# Reading a minibinder interface on an F-box/LRR-repeat protein, substitution by substitution

## The target and its site

The target is an F-box/LRR-repeat protein 3-like sequence from Pentapetalae, possibly one domain of the full protein. Leucine-rich repeats generally stack into a curved, repetitive surface.

Target sequence: MEALSNGCKKLRKLNLSYCNEVSDRGLGYIGRLEELSDLEMRALHKITGVGLEAVAVGCKRLADLDMKHCEKVGDSGFWALAYYSKNLRQINLSYCGISDMALCMVMGNLSRLQEAKLVHLSNCTVEGVELALRACCVRIKKVKLFAPLRFMLSSEILEILHARGCIIRWD

The site discussed here lies mostly on helices. It mixes aromatics (W79, Y83, Y84), greasy side chains (M101, M105, L131), polar N109, acidic D100 and E127, and basic R134, with V138 in a nearby loop. The binder is an 82-residue helical minibinder.

Starting binder: MSSEDLAVINGLVKLFDSAEDAKKFHEIYEEVKKSGIKEKEEFKDELVKRTIEKFPDLGKVKIKLLKRMANVGASKAMKELN

Predicted complex (target, then binder):
Amino acid sequence: MEALSNGCKKLRKLNLSYCNEVSDRGLGYIGRLEELSDLEMRALHKITGVGLEAVAVGCKRLADLDMKHCEKVGDSGFWALAYYSKNLRQINLSYCGISDMALCMVMGNLSRLQEAKLVHLSNCTVEGVELALRACCVRIKKVKLFAPLRFMLSSEILEILHARGCIIRWD
Amino acid sequence: MSSEDLAVINGLVKLFDSAEDAKKFHEIYEEVKKSGIKEKEEFKDELVKRTIEKFPDLGKVKIKLLKRMANVGASKAMKELN
Repeated sequence: MEALSNGCKKLRKLNLSYCNEVSDRGLGYIGRLEELSDLEMRALHKITGVGLEAVAVGCKRLADLDMKHCEKVGDSGFWALAYYSKNLRQINLSYCGISDMALCMVMGNLSRLQEAKLVHLSNCTVEGVELALRACCVRIKKVKLFAPLRFMLSSEILEILHARGCIIRWD
Repeated sequence: MSSEDLAVINGLVKLFDSAEDAKKFHEIYEEVKKSGIKEKEEFKDELVKRTIEKFPDLGKVKIKLLKRMANVGASKAMKELN
């Protein structure tokens, strides 16, 4: 990680998915990549909110973030995304441990967010997911949602999303 | 349906404008989790009360959003503490 961060400061796209040895220290070096726009980091089981915060603060051009199955990332990392990663257009939080309140902050504050994958958020409630969708419904263009929620979310929020042209995928 | 409800429903209102203020709210939430409150409504009410004390300039629309967020935060805290 350190050698990559020092030698590739102009790097725009990086895929670290399934690199099981990547730690918060490794993400600290990734946070030095100021030109990074696309980061895929699926299944990084060692990282916490500390590593995600380093990315959010340092990667100011980040537009696409895929962190599916990063189960140990705590809310402090998601709060950092919500307030520092202002250029995010697409995010995949599927199978992460994000809380209801952190999800609402991410979805509500990222004003450029157009697509979100939110499959199987084990630390969220139906009420929390509904509030998060309401926080972004005027701007979000596509969501992938956990299929059981299809029968649990209010018809009102689903109608609002559909009326605004939002594509809903169920998985 | 009030205009305030529509603003919240349509995503026009954000509860906090900065990372610093959101962090202060998170700290309040963690403090209430340590307070010994075991009932959801009491937790929600205490969280709202302390947040309004910390941010006295919240308008009515933001207070309505705060109450909705506090309700979901209380639900999560009760699952963790009980």

Both the structures and the binding changes below were computed by a model, not measured at the bench. Each round altered the reference, meaning the best design so far, which at first was the starting binder. The model could not place that binder confidently, so its contacts can't be read.

## From the N123 edge to the Y83 face

Round 1 evaluated L65F together with K79R, both on the binder's helix 4. This binder is predicted to bind about as strongly as the reference, which stayed in place. K79R kept the positive charge and L65F swapped one greasy side chain for a larger one. Neither version was placed confidently, so no contact explains the tie.

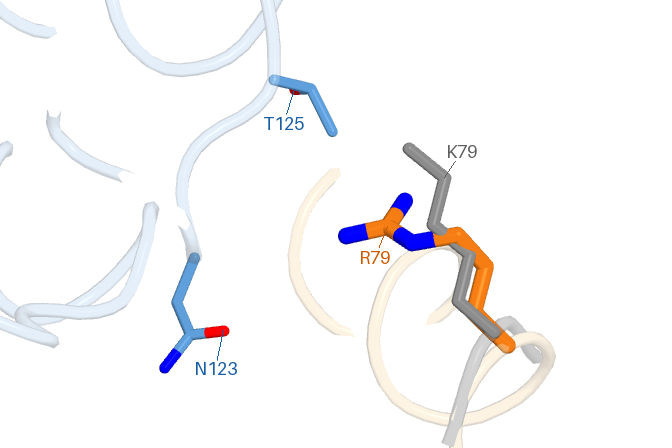
Close-up of K79R, with the old side chain in gray, the new one in orange and target residues N123 and T125 in blue. Only one of the repeated predictions is pictured each time, with dashes for its possible hydrogen bonds; the discussion ignores those that don't recur across predictions.

Round 2 tried F16P, in the loop between helices 1 and 2. In terms of predicted binding, it was a step backward from the reference, which was kept. The substitution removed an aromatic ring and put in a rigid proline. With no reliable placement before or after, the contacts leave the loss unexplained.

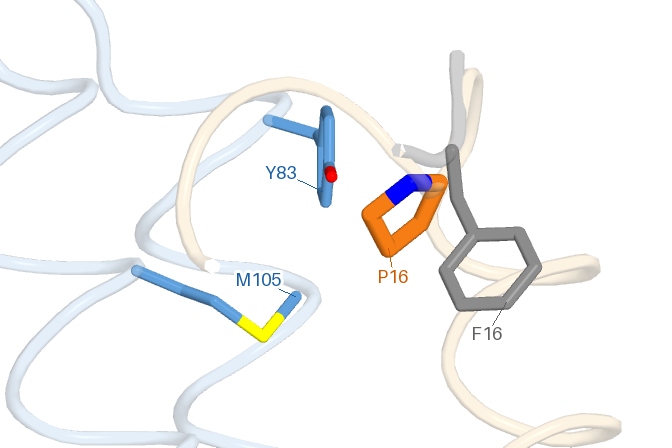
Close-up of F16P, the old binder laid onto the new pose, with target residues Y83 and M105 drawn.

Round 3 paired G11E on helix 1 with K79Y on helix 4. If tested, the pair would be expected to come out behind the reference, so it was not carried forward. G11E added a negative charge and K79Y removed a positive one. Neither can be blamed separately, and the uncertain placements give no contacts to go on.

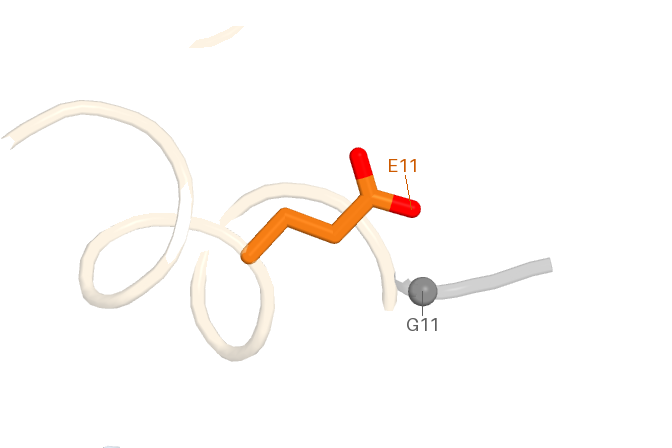
Close-up of G11E, the old binder laid onto the new pose, with no target residue close enough to be drawn.

Round 4 combined N10M on helix 1 with A19F on helix 2. The verdict was reduced predicted binding, and the reference stood. One substitution traded a polar side chain for a greasy one, and the other traded a small one for a bulky ring. The model gave no dependable contacts for either, so which one hurt is unknown.

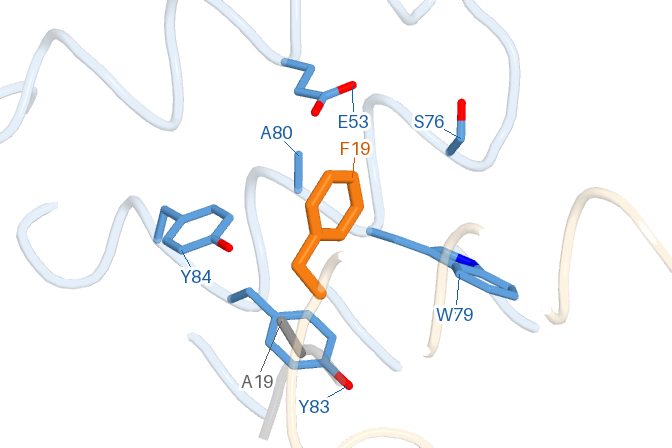
Close-up of A19F, with target residues E53, S76, W79, A80, Y83 and Y84 drawn.

## The V138 corner and the R134 side

Round 5 tested L12G, in the loop after helix 1. Taken alone, this variant may well bind the target more tightly than the reference, by a plain predicted margin, and it became the new reference. L12 had no readable contact, while G12 lightly touched the target's V138. Such a slight contact hardly accounts for the gain. Perhaps the smaller residue simply fits better there.

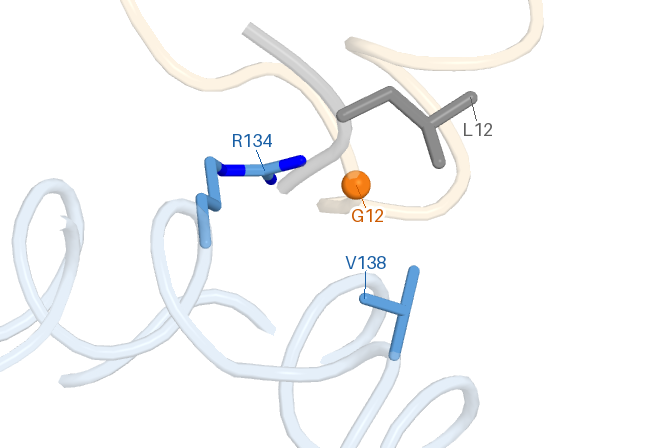
Close-up of L12G, with target residues R134 and V138 drawn.

Round 6 joined I9L on helix 1 with F25V on helix 2. What the pair does to predicted binding is weaken it, by a large amount, and the L12G design remained the reference. There, the binder's I9 brushed the target's R134, and F25 lay against W79 and M101. The variant had no confident placement, so neither contact could be counted on. Losing the aromatic ring may matter, but this pair can't isolate it.

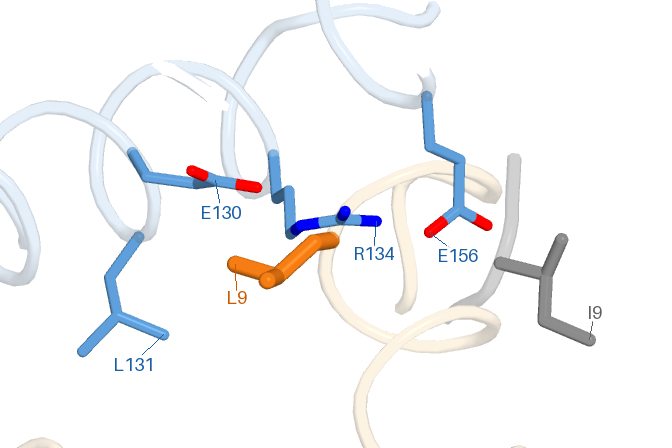
Close-up of I9L, the variant laid onto the earlier design's pose, with target residues E130, L131, R134 and E156 drawn.

Round 7 evaluated G12L with R68L, the first of which put back the original leucine. This binder is predicted to bind more weakly than the reference, so glycine stayed at 12 and arginine at 68. In the reference, G12 grazed V138 and R68 rested against L131 on the target. The paired variant could not be placed with confidence. Its loss agrees with the earlier preference for G12, but leaves R68L's share open.

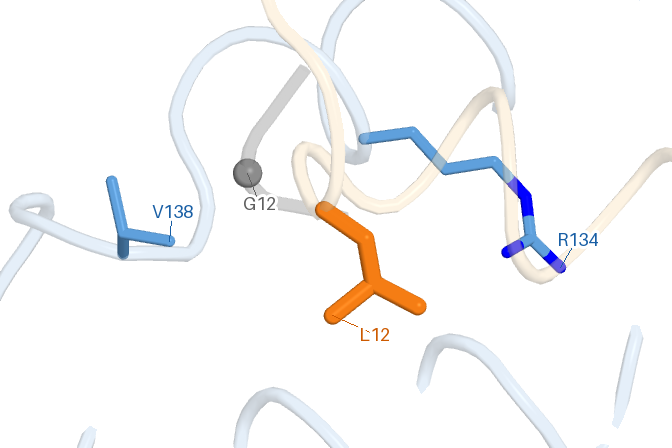
Close-up of G12L, the variant laid onto the earlier design's pose, with target residues R134 and V138 drawn.

## The Y83, M105 and N109 patch

Round 8 changed a single helix 2 residue, A22D. In terms of predicted binding, it was a large step backward from the reference, which was unchanged. A22 had made only glancing contact with the target's Y83. With D22, the model lost its confident placement, so there is no new contact to weigh. A charge beside an aromatic ring may have been poorly accommodated in this background.

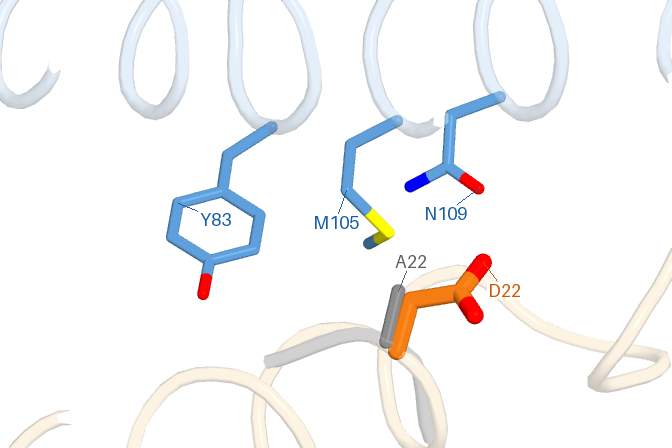
Close-up of A22D, the variant laid onto the earlier design's pose, with target residues Y83, M105 and N109 drawn.

Round 9 put L47E on helix 3 together with M69F on helix 4. If tested, the pair would be expected to come out far behind the reference, so it was dropped. L47 had no steady contact with the target, whereas M69 nestled against M101 and M105. Confidence in the placement disappeared. M69F kept a greasy side chain but changed its shape, and L47E brought in a charge; the pair does not tell the two effects apart.

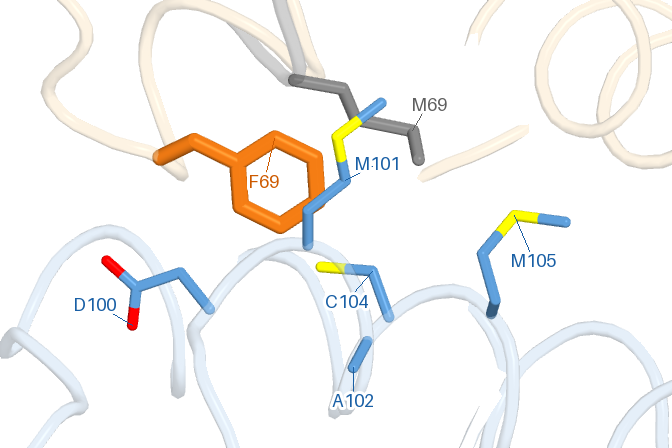
Close-up of M69F, the variant laid onto the earlier design's pose, with target residues D100, M101, A102, C104 and M105 drawn.

Round 10 combined A22D with K76S, the latter on helix 4. The verdict was much improved predicted binding, and this design became the new reference. D22 now sat against Y83 and M105 and hydrogen-bonded to N109, a polar partner that suits an acid. K76 had no steady contact, while S76 lightly touched S99, D100 and N123. The binder's K23 also gained a hydrogen bond to Y84. A22D had failed without K76S, so the background evidently matters, but K76S was never tried by itself, and the contacts don't show why the pair works.

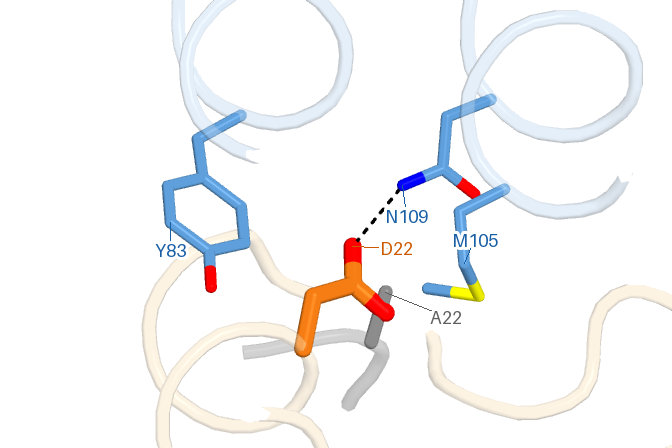
Close-up of A22D, with target residues Y83, M105 and N109 drawn.

## The aromatic face, the N109 end and the D100 edge

Round 11 returned to helix 2 with F25V. Taken alone, this variant may well bind the target far less tightly than the reference, which therefore kept F25. The phenylalanine had been packed among W79, M101 and M105. V25 left the model without a confident placement. The likely reason is size: valine is smaller and has no ring to fill that greasy, aromatic surface.

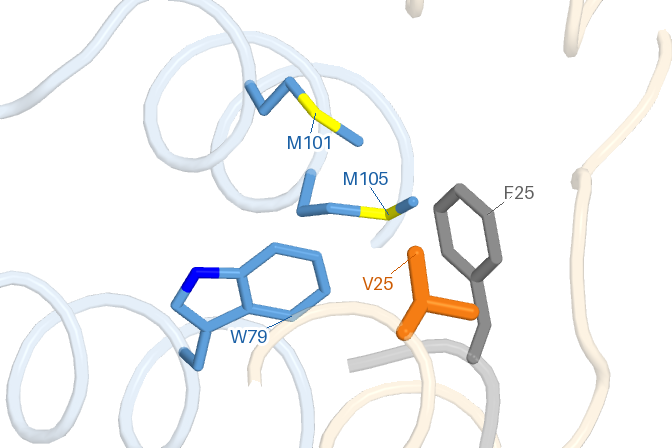
Close-up of F25V, with target residues W79, M101 and M105 drawn.

Round 12 paired G11A on helix 1 with K14E in the loop. What the pair does to predicted binding is weaken it greatly, and the reference held. G11 gave up its faint touch on V138. K14 had leaned on N109 despite lying near K86, a like charge on the target; E14 only skimmed G108, N109 and S111. Removing the like charge was therefore not enough to rescue the pair. The loss may reflect the thinner contact, though its source was not isolated.

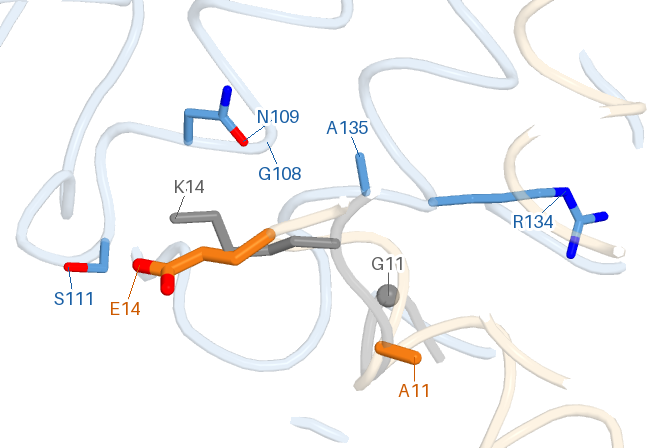
Close-up of K14E and G11A, with target residues G108, N109, S111, R134 and A135 drawn.

Round 13 evaluated I9G on helix 1 with S76I on helix 4. This binder is predicted to bind far more weakly than the reference, which was retained. I9 had lightly met R134, and S76 had done the same with S99, D100 and N123. Neither new residue was confidently placed. S76I puts a greasy side chain beside polar neighbors, a plausible mismatch, but I9G may be equally responsible.

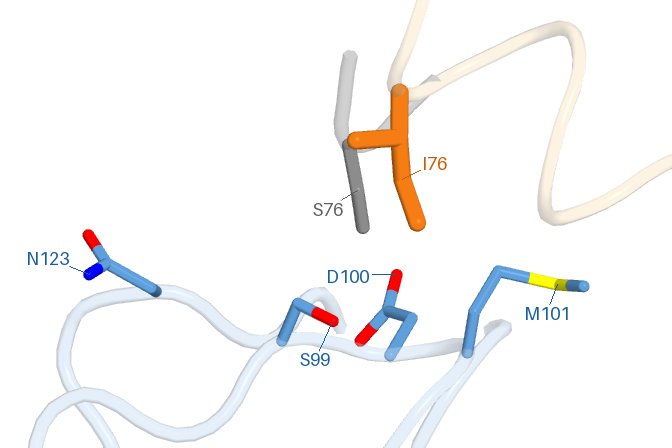
Close-up of S76I, with target residues S99, D100, M101 and N123 drawn.

Round 14 changed two neighbors on helix 2, F25Q and H26F. In terms of predicted binding, the pair was a large step backward from the reference, which did not change. F25 had covered W79, M101 and M105, while H26 lay against S76, W79 and Y83 of the target and hydrogen-bonded to Y83. The variant had no trustworthy placement. Polar Q25 probably suits the greasy surface poorly, and F26 cannot make H26's side-chain hydrogen bonds, but the two effects remain tangled.

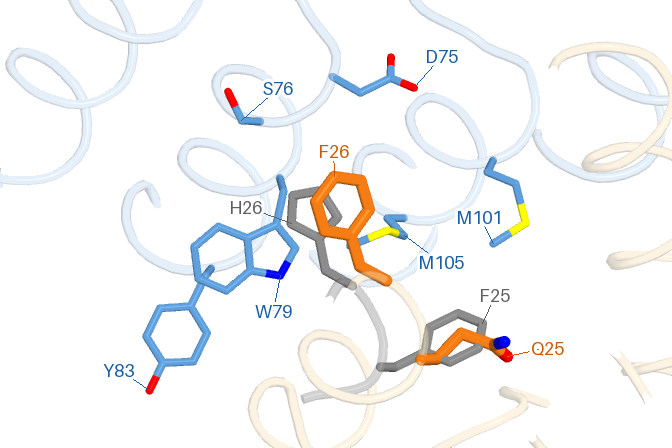
Close-up of H26F and F25Q, with target residues D75, S76, W79, Y83, M101 and M105 drawn.

## The E127 and L131 ridge

Round 15 tried N71K on helix 4. If tested, it would be expected to come out about level with the reference, so nothing was carried forward. N71 only grazed the target's E127, and K71 made no steady contact at all. An opposite charge might have been expected to help here, yet the model showed no lasting pairing.

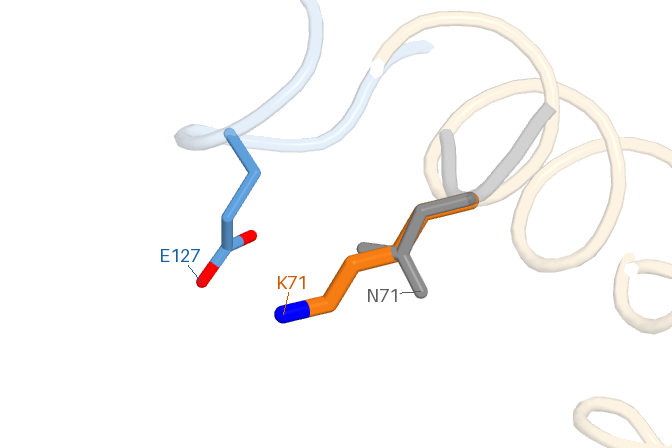
Close-up of N71K, with target residue E127 drawn.

Round 16 joined K23F on helix 2 with V72R on helix 4. The verdict was greatly reduced predicted binding, and the reference survived intact. K23 had rested on Y83 and hydrogen-bonded to Y84; V72 had packed among D100, E127, G128 and L131. The model could no longer place the binder confidently. Bulky R72 may not fit where compact V72 did, even with acids nearby, but K23F could also be at fault.

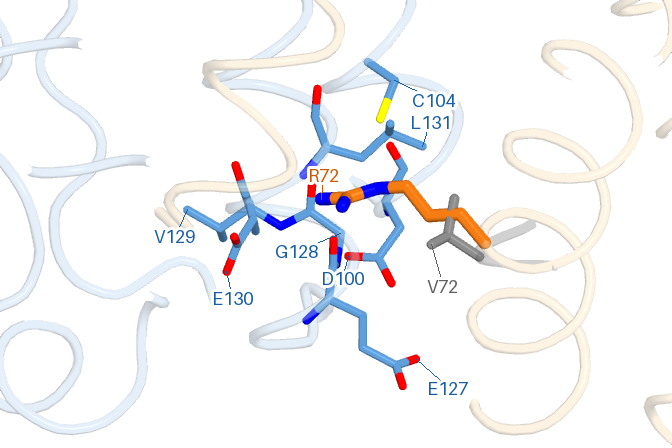
Close-up of V72R, the variant laid onto the earlier design's pose, with target residues D100, C104, E127, G128, V129, E130 and L131 drawn.

Round 17 combined V61A with R68A, both on helix 4. Taken together, they may well bind the target far more tightly than the reference, and the pair was adopted. A61, like V61, made no steady contact. R68 had barely met L131, while A68 packed against it; I9 also settled on L131, and H26 gained a hydrogen bond to W79. A small, uncharged residue seems to suit L131, although V61A's share is unknown.

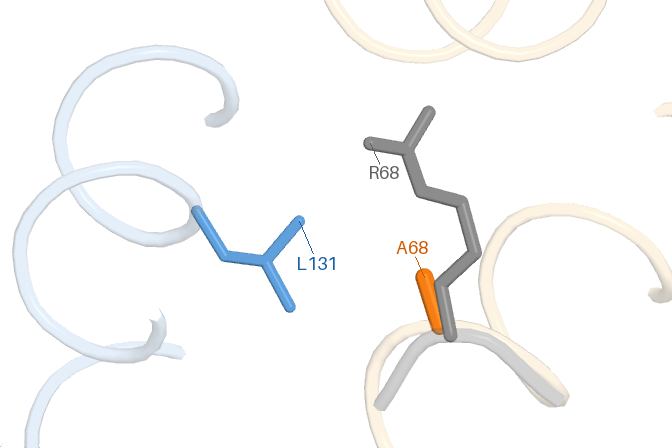
Close-up of R68A, with target residue L131 drawn.

That design, carrying L12G, A22D, K76S, V61A and R68A, was the overall best. It is predicted to bind far more strongly than the starting binder, with a confidently modelled interface.

Final binder: MSSEDLAVINGGVKLFDSAEDDKKFHEIYEEVKKSGIKEKEEFKDELVKRTIEKFPDLGKAKIKLLKAMANVGASSAMKELN

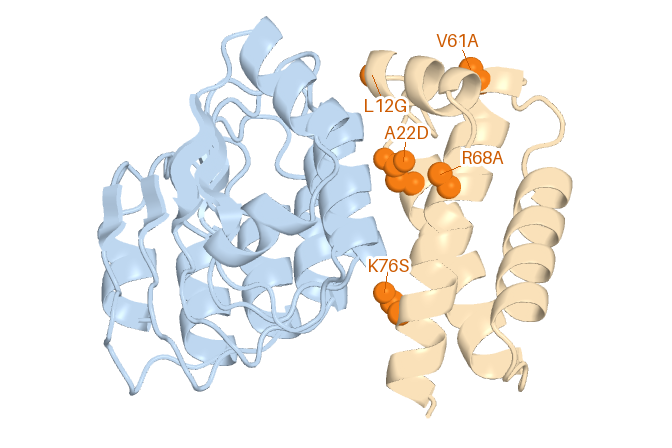
The whole final complex, with the target in pale blue, the binder in pale orange and the side chains that differ from the start as orange spheres.

## What this target wants from a binder

The predictions favor a greasy, aromatic core on the binder's helix 2. F25 is the clearest case: it covers W79, M101 and M105, and shrinking it to valine was costly by itself. M69 supports the same methionines, though its replacement was tested only alongside L47E.

Around that core, they favor polar groups with matching partners. D22 hydrogen-bonds to N109, but it helped only with S76 present, so the two are best treated as a set. H26 bonds to W79 and Y83, while K23 rests on Y83.

Toward L131 and R134, the final model uses I9, L6 and N10, the last hydrogen-bonding to R134. A68 and V72 suggest compact, uncharged side chains near L131, and G12 was the better choice in the neighboring loop.

The predictions advise against trimming or polarizing F25, or adding D22 without S76. They also give reason for caution about bulk at 12, 68 and 72, though at 68 and 72 the evidence comes from paired substitutions. Opposite charge is no guarantee either: N71K near E127 gained nothing.